# Shaping a nanobody against a phage head-tail connector

The surface this nanobody covers is a largely helical face, with exposed tyrosines, leucines and a methionine, next to a loop rich in charged residues. It belongs to the phage gp6-like head-tail connector protein of *Intestinimonas butyriciproducens*. Every structure and binding outcome here comes from computation, not from experiment.

Target sequence: MDADKLARLKAYMHAEDEEDGLLCSLYEAAVTYLSGAGISDTPARASLYELAAFGLTLGYYDEMRRTDQDNPRVEENPALRRIINQLKLGEPGVL

Starting nanobody: EVQLVESGGGVVQPGGSLRLSCVASRIIFSLAVMAWYRQTPGNQRDWLATILPTGSQYYADSVKGRFTVSRDNAKNTVYLQMNSLRPEDTALYYCRDLNLRYWGQGTLVTVSS

Folding the sequences together gives this model.
Amino acid sequence: MDADKLARLKAYMHAEDEEDGLLCSLYEAAVTYLSGAGISDTPARASLYELAAFGLTLGYYDEMRRTDQDNPRVEENPALRRIINQLKLGEPGVL
Amino acid sequence: EVQLVESGGGVVQPGGSLRLSCVASRIIFSLAVMAWYRQTPGNQRDWLATILPTGSQYYADSVKGRFTVSRDNAKNTVYLQMNSLRPEDTALYYCRDLNLRYWGQGTLVTVSS
Repeated sequence: MDADKLARLKAYMHAEDEEDGLLCSLYEAAVTYLSGAGISDTPARASLYELAAFGLTLGYYDEMRRTDQDNPRVEENPALRRIINQLKLGEPGVL
Repeated sequence: EVQLVESGGGVVQPGGSLRLSCVASRIIFSLAVMAWYRQTPGNQRDWLATILPTGSQYYADSVKGRFTVSRDNAKNTVYLQMNSLRPEDTALYYCRDLNLRYWGQGTLVTVSS
């Protein structure tokens, strides 16, 4: 994970500098999931792919700090799910 | 449908050990980010541990050094080894898949004399 991407991730998550190793590990898990879901990081969709990977990373991070919610469950991040679905629909060579 | 089934709970004396299992079905387990939580009556669920697909492990301070999370991808199973149990560890224990956001039904651990 390059320094510019890590800096953008930390800004996205409001994360502290002491957590770089954790954030890199969580980001790798996010990329692993996207790859297993058949989602490619291509130049044409690099911004949307990054948003999906960052969203998953934030989700893992927040679960490690959040104990639960007090009301009916809104577990899924609807914006993230929409982004992932858009990436899947736009995969080259699936037509 | 995705299913997460916890097991291994029971009654144990203070200082004892238990090993919890969580078997996942209908997911690609090798990609899963798996976590353990617990809940006491009248309280919210507390995060305990997370294990990444790479095997990297993270723990809440309250259980670090006493609990160990591990995974066996061949069996689609995540484990929680709990040692040096205390009465305050009495709770309903849940596993969770953090990508798909499913919960298991829970397994009860009671630590009492």

Numbering runs sequentially along each chain, not by an antibody scheme. Each design changes the template, meaning the best nanobody so far.

## The two flanks of the interface

The first design has tyrosine in place of both Leu31 and Arg101. Leu31, in CDR1, rests on the target's Thr32 and Gly36, while Arg101, in CDR3, forms a salt bridge with target Glu63. Do these changes bring about stronger binding?

Yes, stronger binding is predicted, and this becomes the template. Tyr31 keeps the same partners, and Tyr101 lies against target Glu75 and Glu76. The binder's Leu52 and Pro53 gain contacts with target Ala29 and Thr32 respectively, although its Tyr58 loses a hydrogen bond to target Ser25. Broader packing may explain the gain, but neither tyrosine can be credited alone.

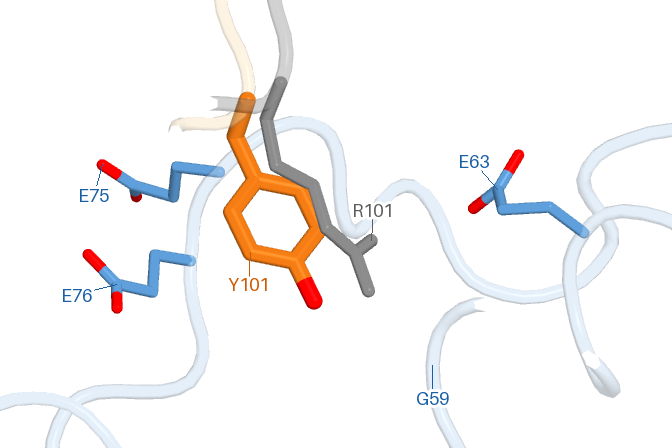
Tyrosine in place of Arg101 near target Glu63, Glu75 and Glu76, with the old side chain gray, the new one orange and target residues blue. In every panel, a dashed line is a polar contact in that particular model; the discussion ignores those that don't recur across predictions.

Next come phenylalanine in place of Val33 and Tyr101, and arginine in place of Tyr58. Val33 touches target Tyr60, Tyr58 covers target Leu22 and Met64, and Tyr101 meets the target loop's two glutamates. Is this favourable or unfavourable for binding?

Strongly unfavourable, by prediction, and no reliable binding arrangement emerges. Phenylalanine may crowd the valine's space, and arginine may suit the hydrophobic patch poorly.

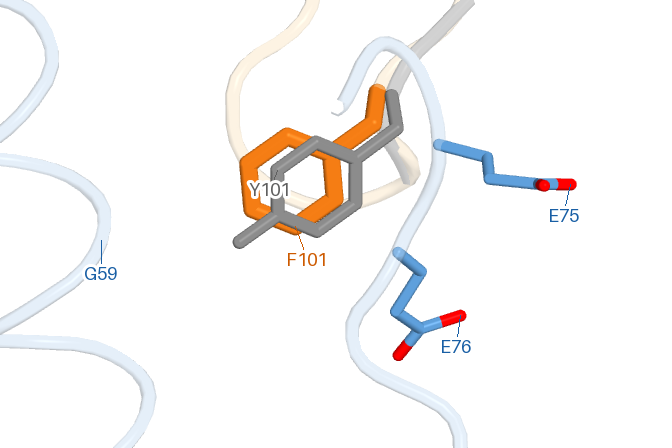
Phenylalanine in place of Tyr101, laid onto the template's pose near target Glu75 and Glu76.

## Around CDR3

The binder's Asn99 sits against target Tyr33 and Tyr60, hydrogen bonding to the latter. With aspartate in place of Asn99, where does the design stand relative to the template?

About level in predicted binding, so the template stays. Aspartate, similar in shape, keeps the packing and the hydrogen bond. A new hydrogen bond from binder Gln44 to the backbone of target Arg73 brings no evident advantage.

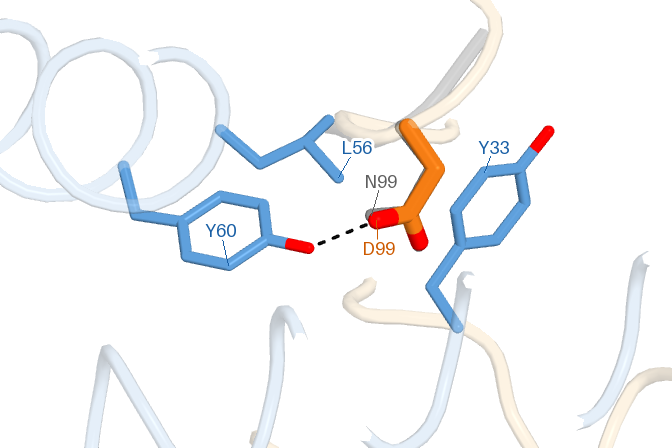
Aspartate in place of Asn99, beside target Tyr33, Leu56 and Tyr60.

Now take methionine in place of Tyr31, isoleucine in place of Leu98 and arginine in place of Tyr101. Leu98 contacts target Tyr60 and Glu63, while the two tyrosines hold the flanks. Does this design bind more tightly or more loosely?

Much more loosely, the model predicts. Met31 trades target Thr32 for Tyr33, and Ile98 keeps the leucine's partners. Arg101 hydrogen bonds to the backbone of target Glu75 but lies near target Arg81, so repulsion may contribute.

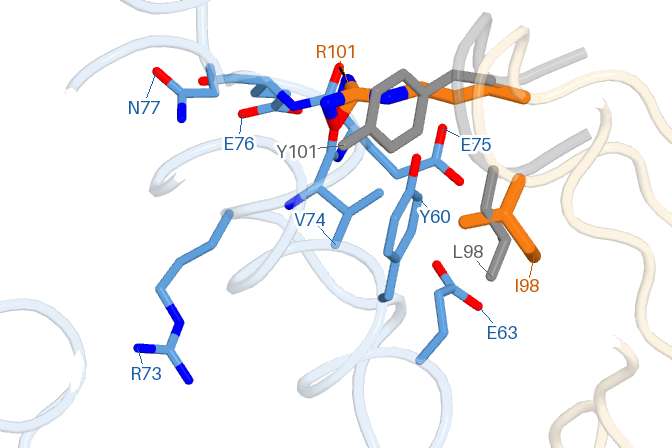
Arginine in place of Tyr101 and isoleucine in place of Leu98, near target Tyr60, Glu63 and Glu75.

Another design puts serine in place of Tyr58, methionine in place of Leu100 and phenylalanine in place of Tyr101. Tyr58 covers target Leu22 and Met64, Leu100 grazes target Tyr33, and Tyr101 rests on the target's loop. Does stronger binding result?

No, predicted binding weakens greatly. Phe101 retains the loop contacts, but Ser58 hardly reaches the hydrophobic patch and Met100 finds no lasting partner. Uncovering that patch is a plausible cost.

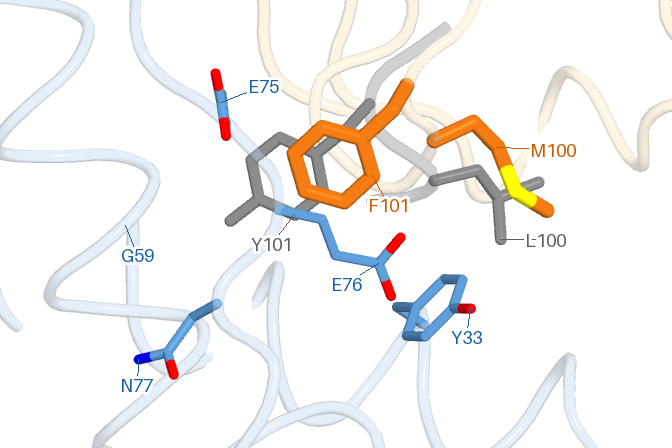
Phenylalanine in place of Tyr101 and methionine in place of Leu100, with target Tyr33, Glu75 and Glu76.

Consider proline in place of Leu100, which only brushes target Tyr33. Is that favourable or unfavourable?

Unfavourable for predicted binding. Proline brushes the same residue, so the contacts do not explain the loss. Its ring may constrain the CDR3 backbone awkwardly.

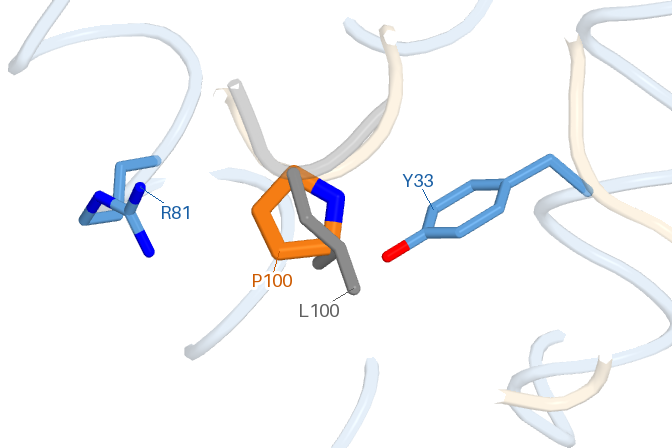
Proline in place of Leu100, with target Tyr33 and Arg81.

## CDR1 and the middle of the face

Here proline in place of Leu100 accompanies phenylalanine in place of Tyr31 and leucine in place of Arg96. Tyr31 lies on target Thr32 and Gly36, and Arg96 forms a salt bridge with target Glu63. Where does this design stand?

Behind the template in computed binding. Phe31 keeps its partners, Pro100 reaches target Leu80 and Arg81, and Leu96 makes no stable contact. Binder Tyr37 and Tyr101 gain interactions with target Glu63, and binder Arg45 meets target Pro72, but these apparently cannot offset the proline and the lost salt bridge.

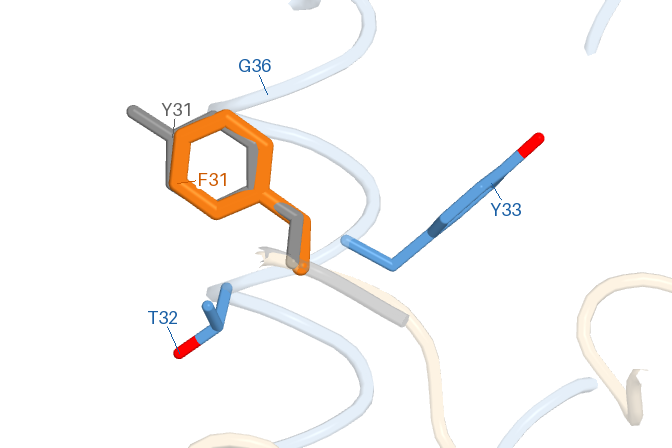
Phenylalanine in place of Tyr31, beside target Thr32, Tyr33 and Gly36.

Glutamine in place of Tyr31 and aspartate in place of Tyr101 remove the rings lying on the target's helix and loop. Is binding tighter or looser?

Looser, by prediction. Gln31 holds only target Thr32, and binder Leu52 and Pro53 lose the contacts they gained earlier. Asp101 touches target Glu76, bringing negative charges together. Reduced packing and repulsion probably both matter.

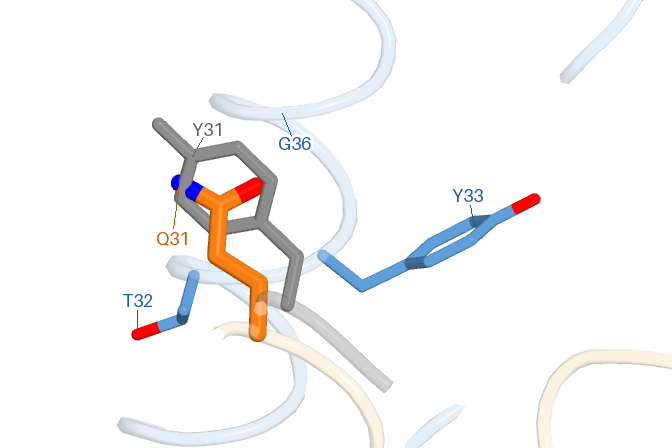
Glutamine in place of Tyr31, beside target Thr32, Tyr33 and Gly36.

The next design has arginine in place of Tyr31, alanine in place of Val33 and glutamine in place of Arg96. The old residues meet, in turn, the target's Thr32 and Gly36, its Tyr60 and its Glu63. Do the changes strengthen binding?

No, modelled binding weakens, and the nanobody sits differently. Arg31 and Gln96 scarcely reach the former partners, while Ala33 meets target Ala29. Loosening several anchors together may let the binder shift.

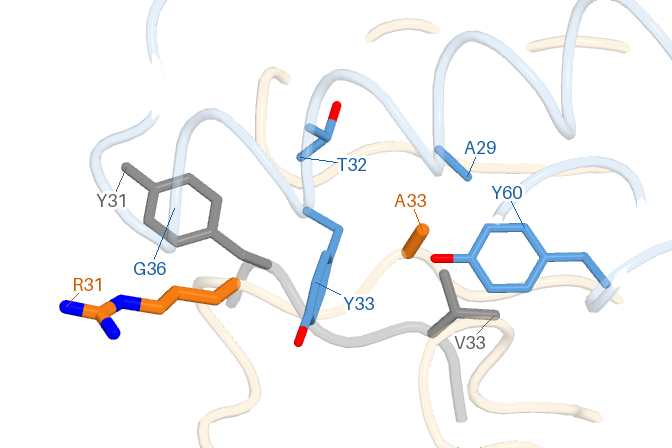
Arginine in place of Tyr31 and alanine in place of Val33, with target Ala29, Thr32, Gly36 and Tyr60.

Now try lysine in place of Tyr31, beside target Thr32, and tyrosine in place of both Thr50 and Leu98. Thr50 touches target Met64, and Leu98 touches target Tyr60 and Glu63. Is this favourable or unfavourable?

Very unfavourable, the computation suggests, and it cannot place the nanobody with confidence. Two large rings may overfill the middle of the interface.

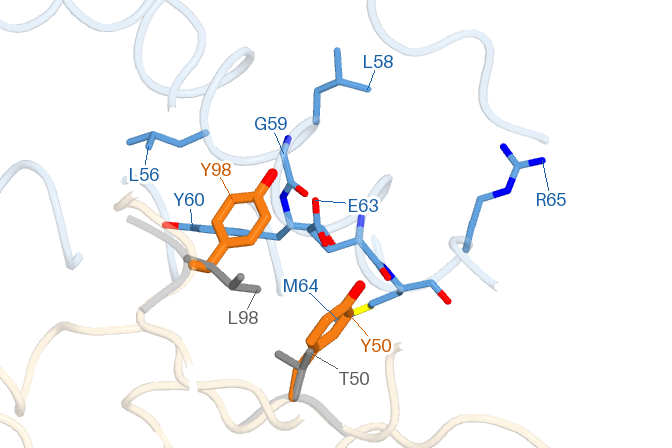
Tyrosine in place of Leu98 and Thr50, laid onto the template's pose near target Tyr60, Glu63 and Met64.

Threonine in place of Tyr31, tyrosine in place of Val33 and histidine in place of Tyr101 alter both flanks and a contact with target Tyr60. Where does this leave the design?

Far behind in predicted binding, with no trustworthy pose. Both designs with a ring at binder position 33 fare badly, hinting at limited room, though neither isolates that change.

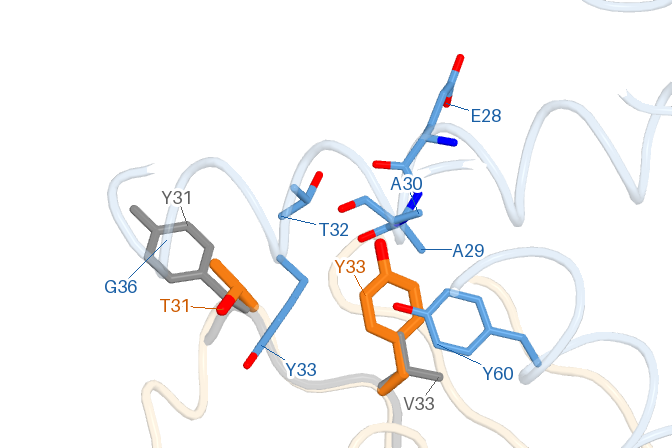
Tyrosine in place of Val33 and threonine in place of Tyr31, laid onto the template's pose near target Thr32, Gly36 and Tyr60.

Leucine in place of Tyr31 and arginine in place of Tyr101 restore the starting flanks, while glycine in place of Asn99 removes a side chain touching target Tyr33 and Tyr60. Does this bind more tightly or more loosely than the template?

It is expected to bind far more loosely, and its placement is uncertain. Glycine probably compounds the loss of the tyrosines by giving up packing and making CDR3 more flexible.

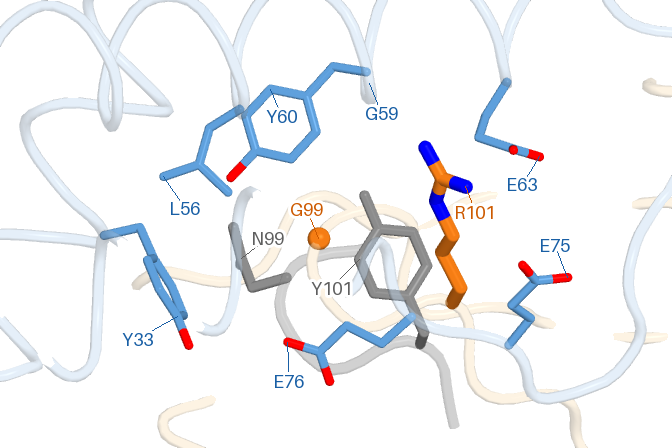
Arginine in place of Tyr101 and glycine in place of Asn99, with target Tyr33, Tyr60, Glu63 and Glu75.

## Around the target's Tyr33

The binder's Ala32, in CDR1, has no consistent contact with the target. Does isoleucine in place of Ala32 bring about stronger binding?

Yes, predicted binding strengthens, and this design becomes the template. Ile32 reaches target Tyr33. As the only change it earns the credit, probably because its larger hydrophobic side chain fills a gap beside the ring.

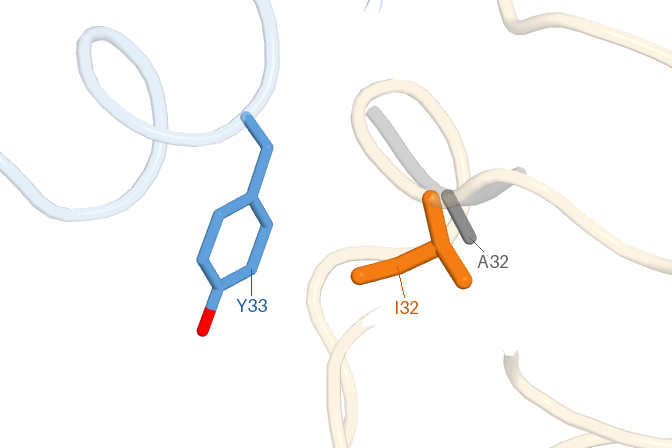
Isoleucine in place of Ala32, beside target Tyr33.

Next are alanine in place of Ile28, aspartate in place of Asn99 and glutamine in place of Leu100. Ile28, in CDR1, grazes target Gly36; Asn99 engages target Tyr33 and Tyr60; Leu100 skims target Tyr33, Glu76 and Arg81. Is the combination favourable or unfavourable?

Favourable, by prediction, and all three changes enter the template. Ala28 has no regular partner, Asp99 preserves the asparagine's interactions, and Gln100 settles against target Tyr33. Aspartate alone looks neutral on the earlier template, so the firmer contact at position 100 may matter, but the contributions cannot be separated.

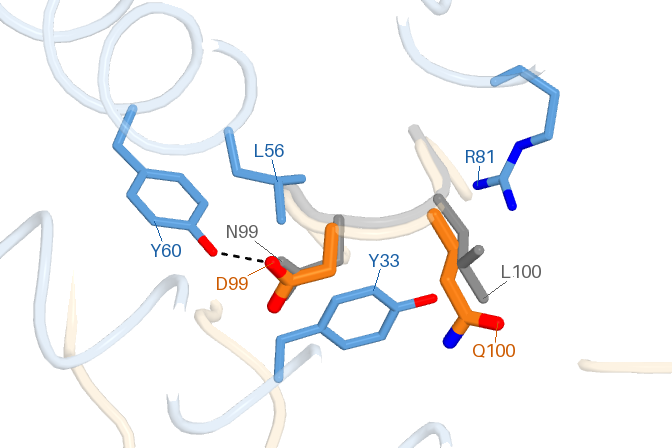
Aspartate in place of Asn99 and glutamine in place of Leu100, with target Tyr33, Tyr60 and Arg81.

## CDR2 and CDR3 on the helices

Take phenylalanine in place of Tyr31, glutamate in place of Leu52 and leucine in place of Asp99. Tyr31 meets target Thr32 and Gly36; Leu52, in CDR2, nestles against target Ser25, Leu26 and Ala29; Asp99 hydrogen bonds to target Tyr60. Where does this design stand?

Far behind the template in modelled binding, without a dependable pose. Likely costs are a charge on a mostly nonpolar patch and the loss of a hydrogen-bonding side chain.

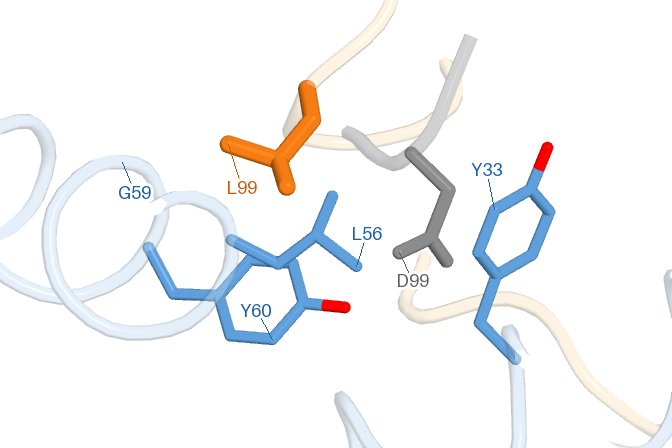
Leucine in place of Asp99, laid onto the template's pose near target Tyr33 and Tyr60.

Proline in place of Leu52 alters that same patch, this time with alanine in place of Arg96. The arginine pairs with target Glu63 and hydrogen bonds to the backbone of target Arg73 and Val74. Is binding tighter or looser?

Much looser, the model predicts, and no convincing complex emerges. Alanine cannot make the arginine's polar links and proline may distort CDR2, so either change could be responsible.

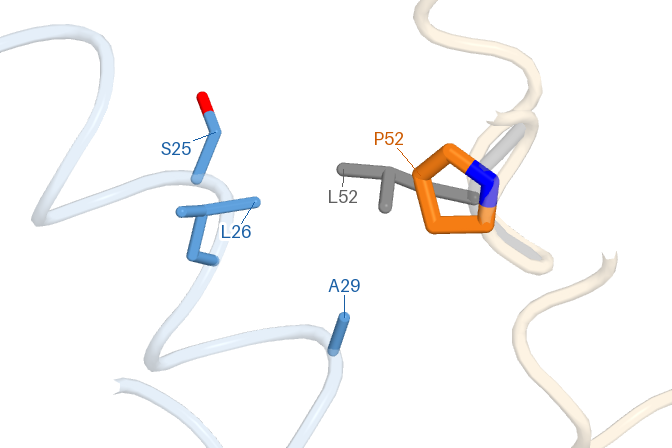
Proline in place of Leu52, laid onto the template's pose near target Ser25, Leu26 and Ala29.

Tyrosine in place of Arg96, leucine in place of Asp99 and histidine in place of Tyr101 replace CDR3 residues that engage target Glu63, Tyr60 and the loop glutamates, respectively. Does stronger binding follow?

No, predicted binding weakens sharply and the pose changes. Tyr96 meets target Met64, Leu99 meets target Ala29 and Tyr60, and His101 meets target Tyr60 and Glu63. This packing seems a poor substitute for the salt bridge and hydrogen bonds.

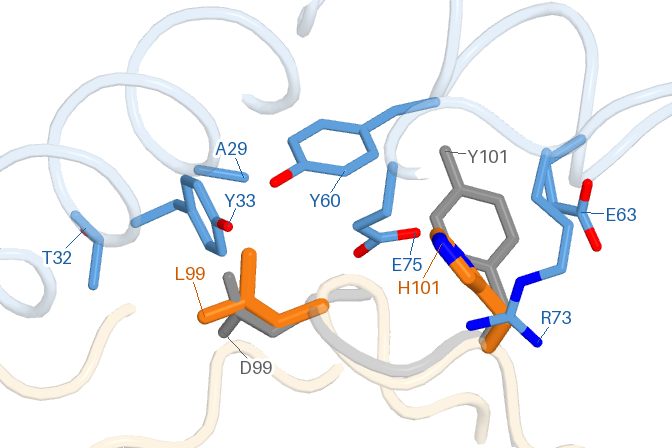
Leucine in place of Asp99 and histidine in place of Tyr101, with the template laid onto the new pose near target Ala29, Tyr60 and Glu63.

## The whole interface

The best design carries Ala28, Tyr31, Ile32, Asp99, Gln100 and Tyr101. Its predicted binding is far better than the starting nanobody's, and its interface is modelled with confidence.

Final sequence: EVQLVESGGGVVQPGGSLRLSCVASRIAFSYIVMAWYRQTPGNQRDWLATILPTGSQYYADSVKGRFTVSRDNAKNTVYLQMNSLRPEDTALYYCRDLDQYYWGQGTLVTVSS

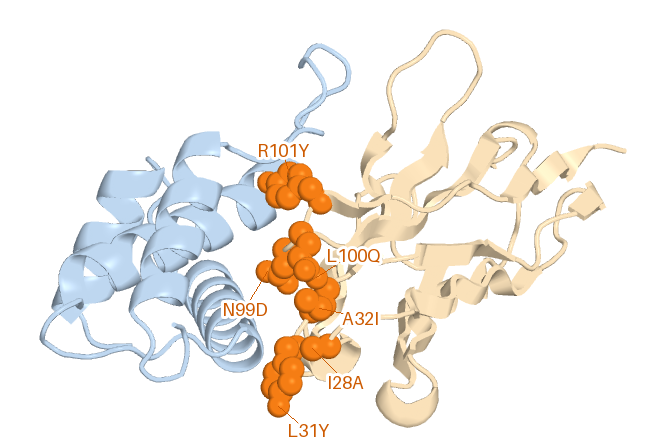
The final complex, with the target pale blue, the binder pale orange and side chains that differ from the start as orange spheres.

The predictions favour a binder that surrounds the target's Tyr33 and Tyr60 with aliphatic side chains at positions 32, 33 and 98, plus a compact hydrogen-bonding asparagine or aspartate at 99. Glutamine fits at 100. On the flanks they favour tyrosine at 31, over target Thr32 and Gly36, and at 101, over target Glu75 and Glu76.

They also favour keeping binder Arg96 and Tyr37 as polar partners for target Glu63, and binder Trp47, Thr50, Leu52 and Tyr58 as cover for the patch around target Leu22, Leu26 and Met64.

Proline at binder position 100 is disfavoured on its own. The other warnings come from combined changes and are less certain: avoid large rings at 33, 50 and 98, charged side chains at 31, 52, 58 and 101, a small residue at 58, and any loss of the polar links at 96 and 99.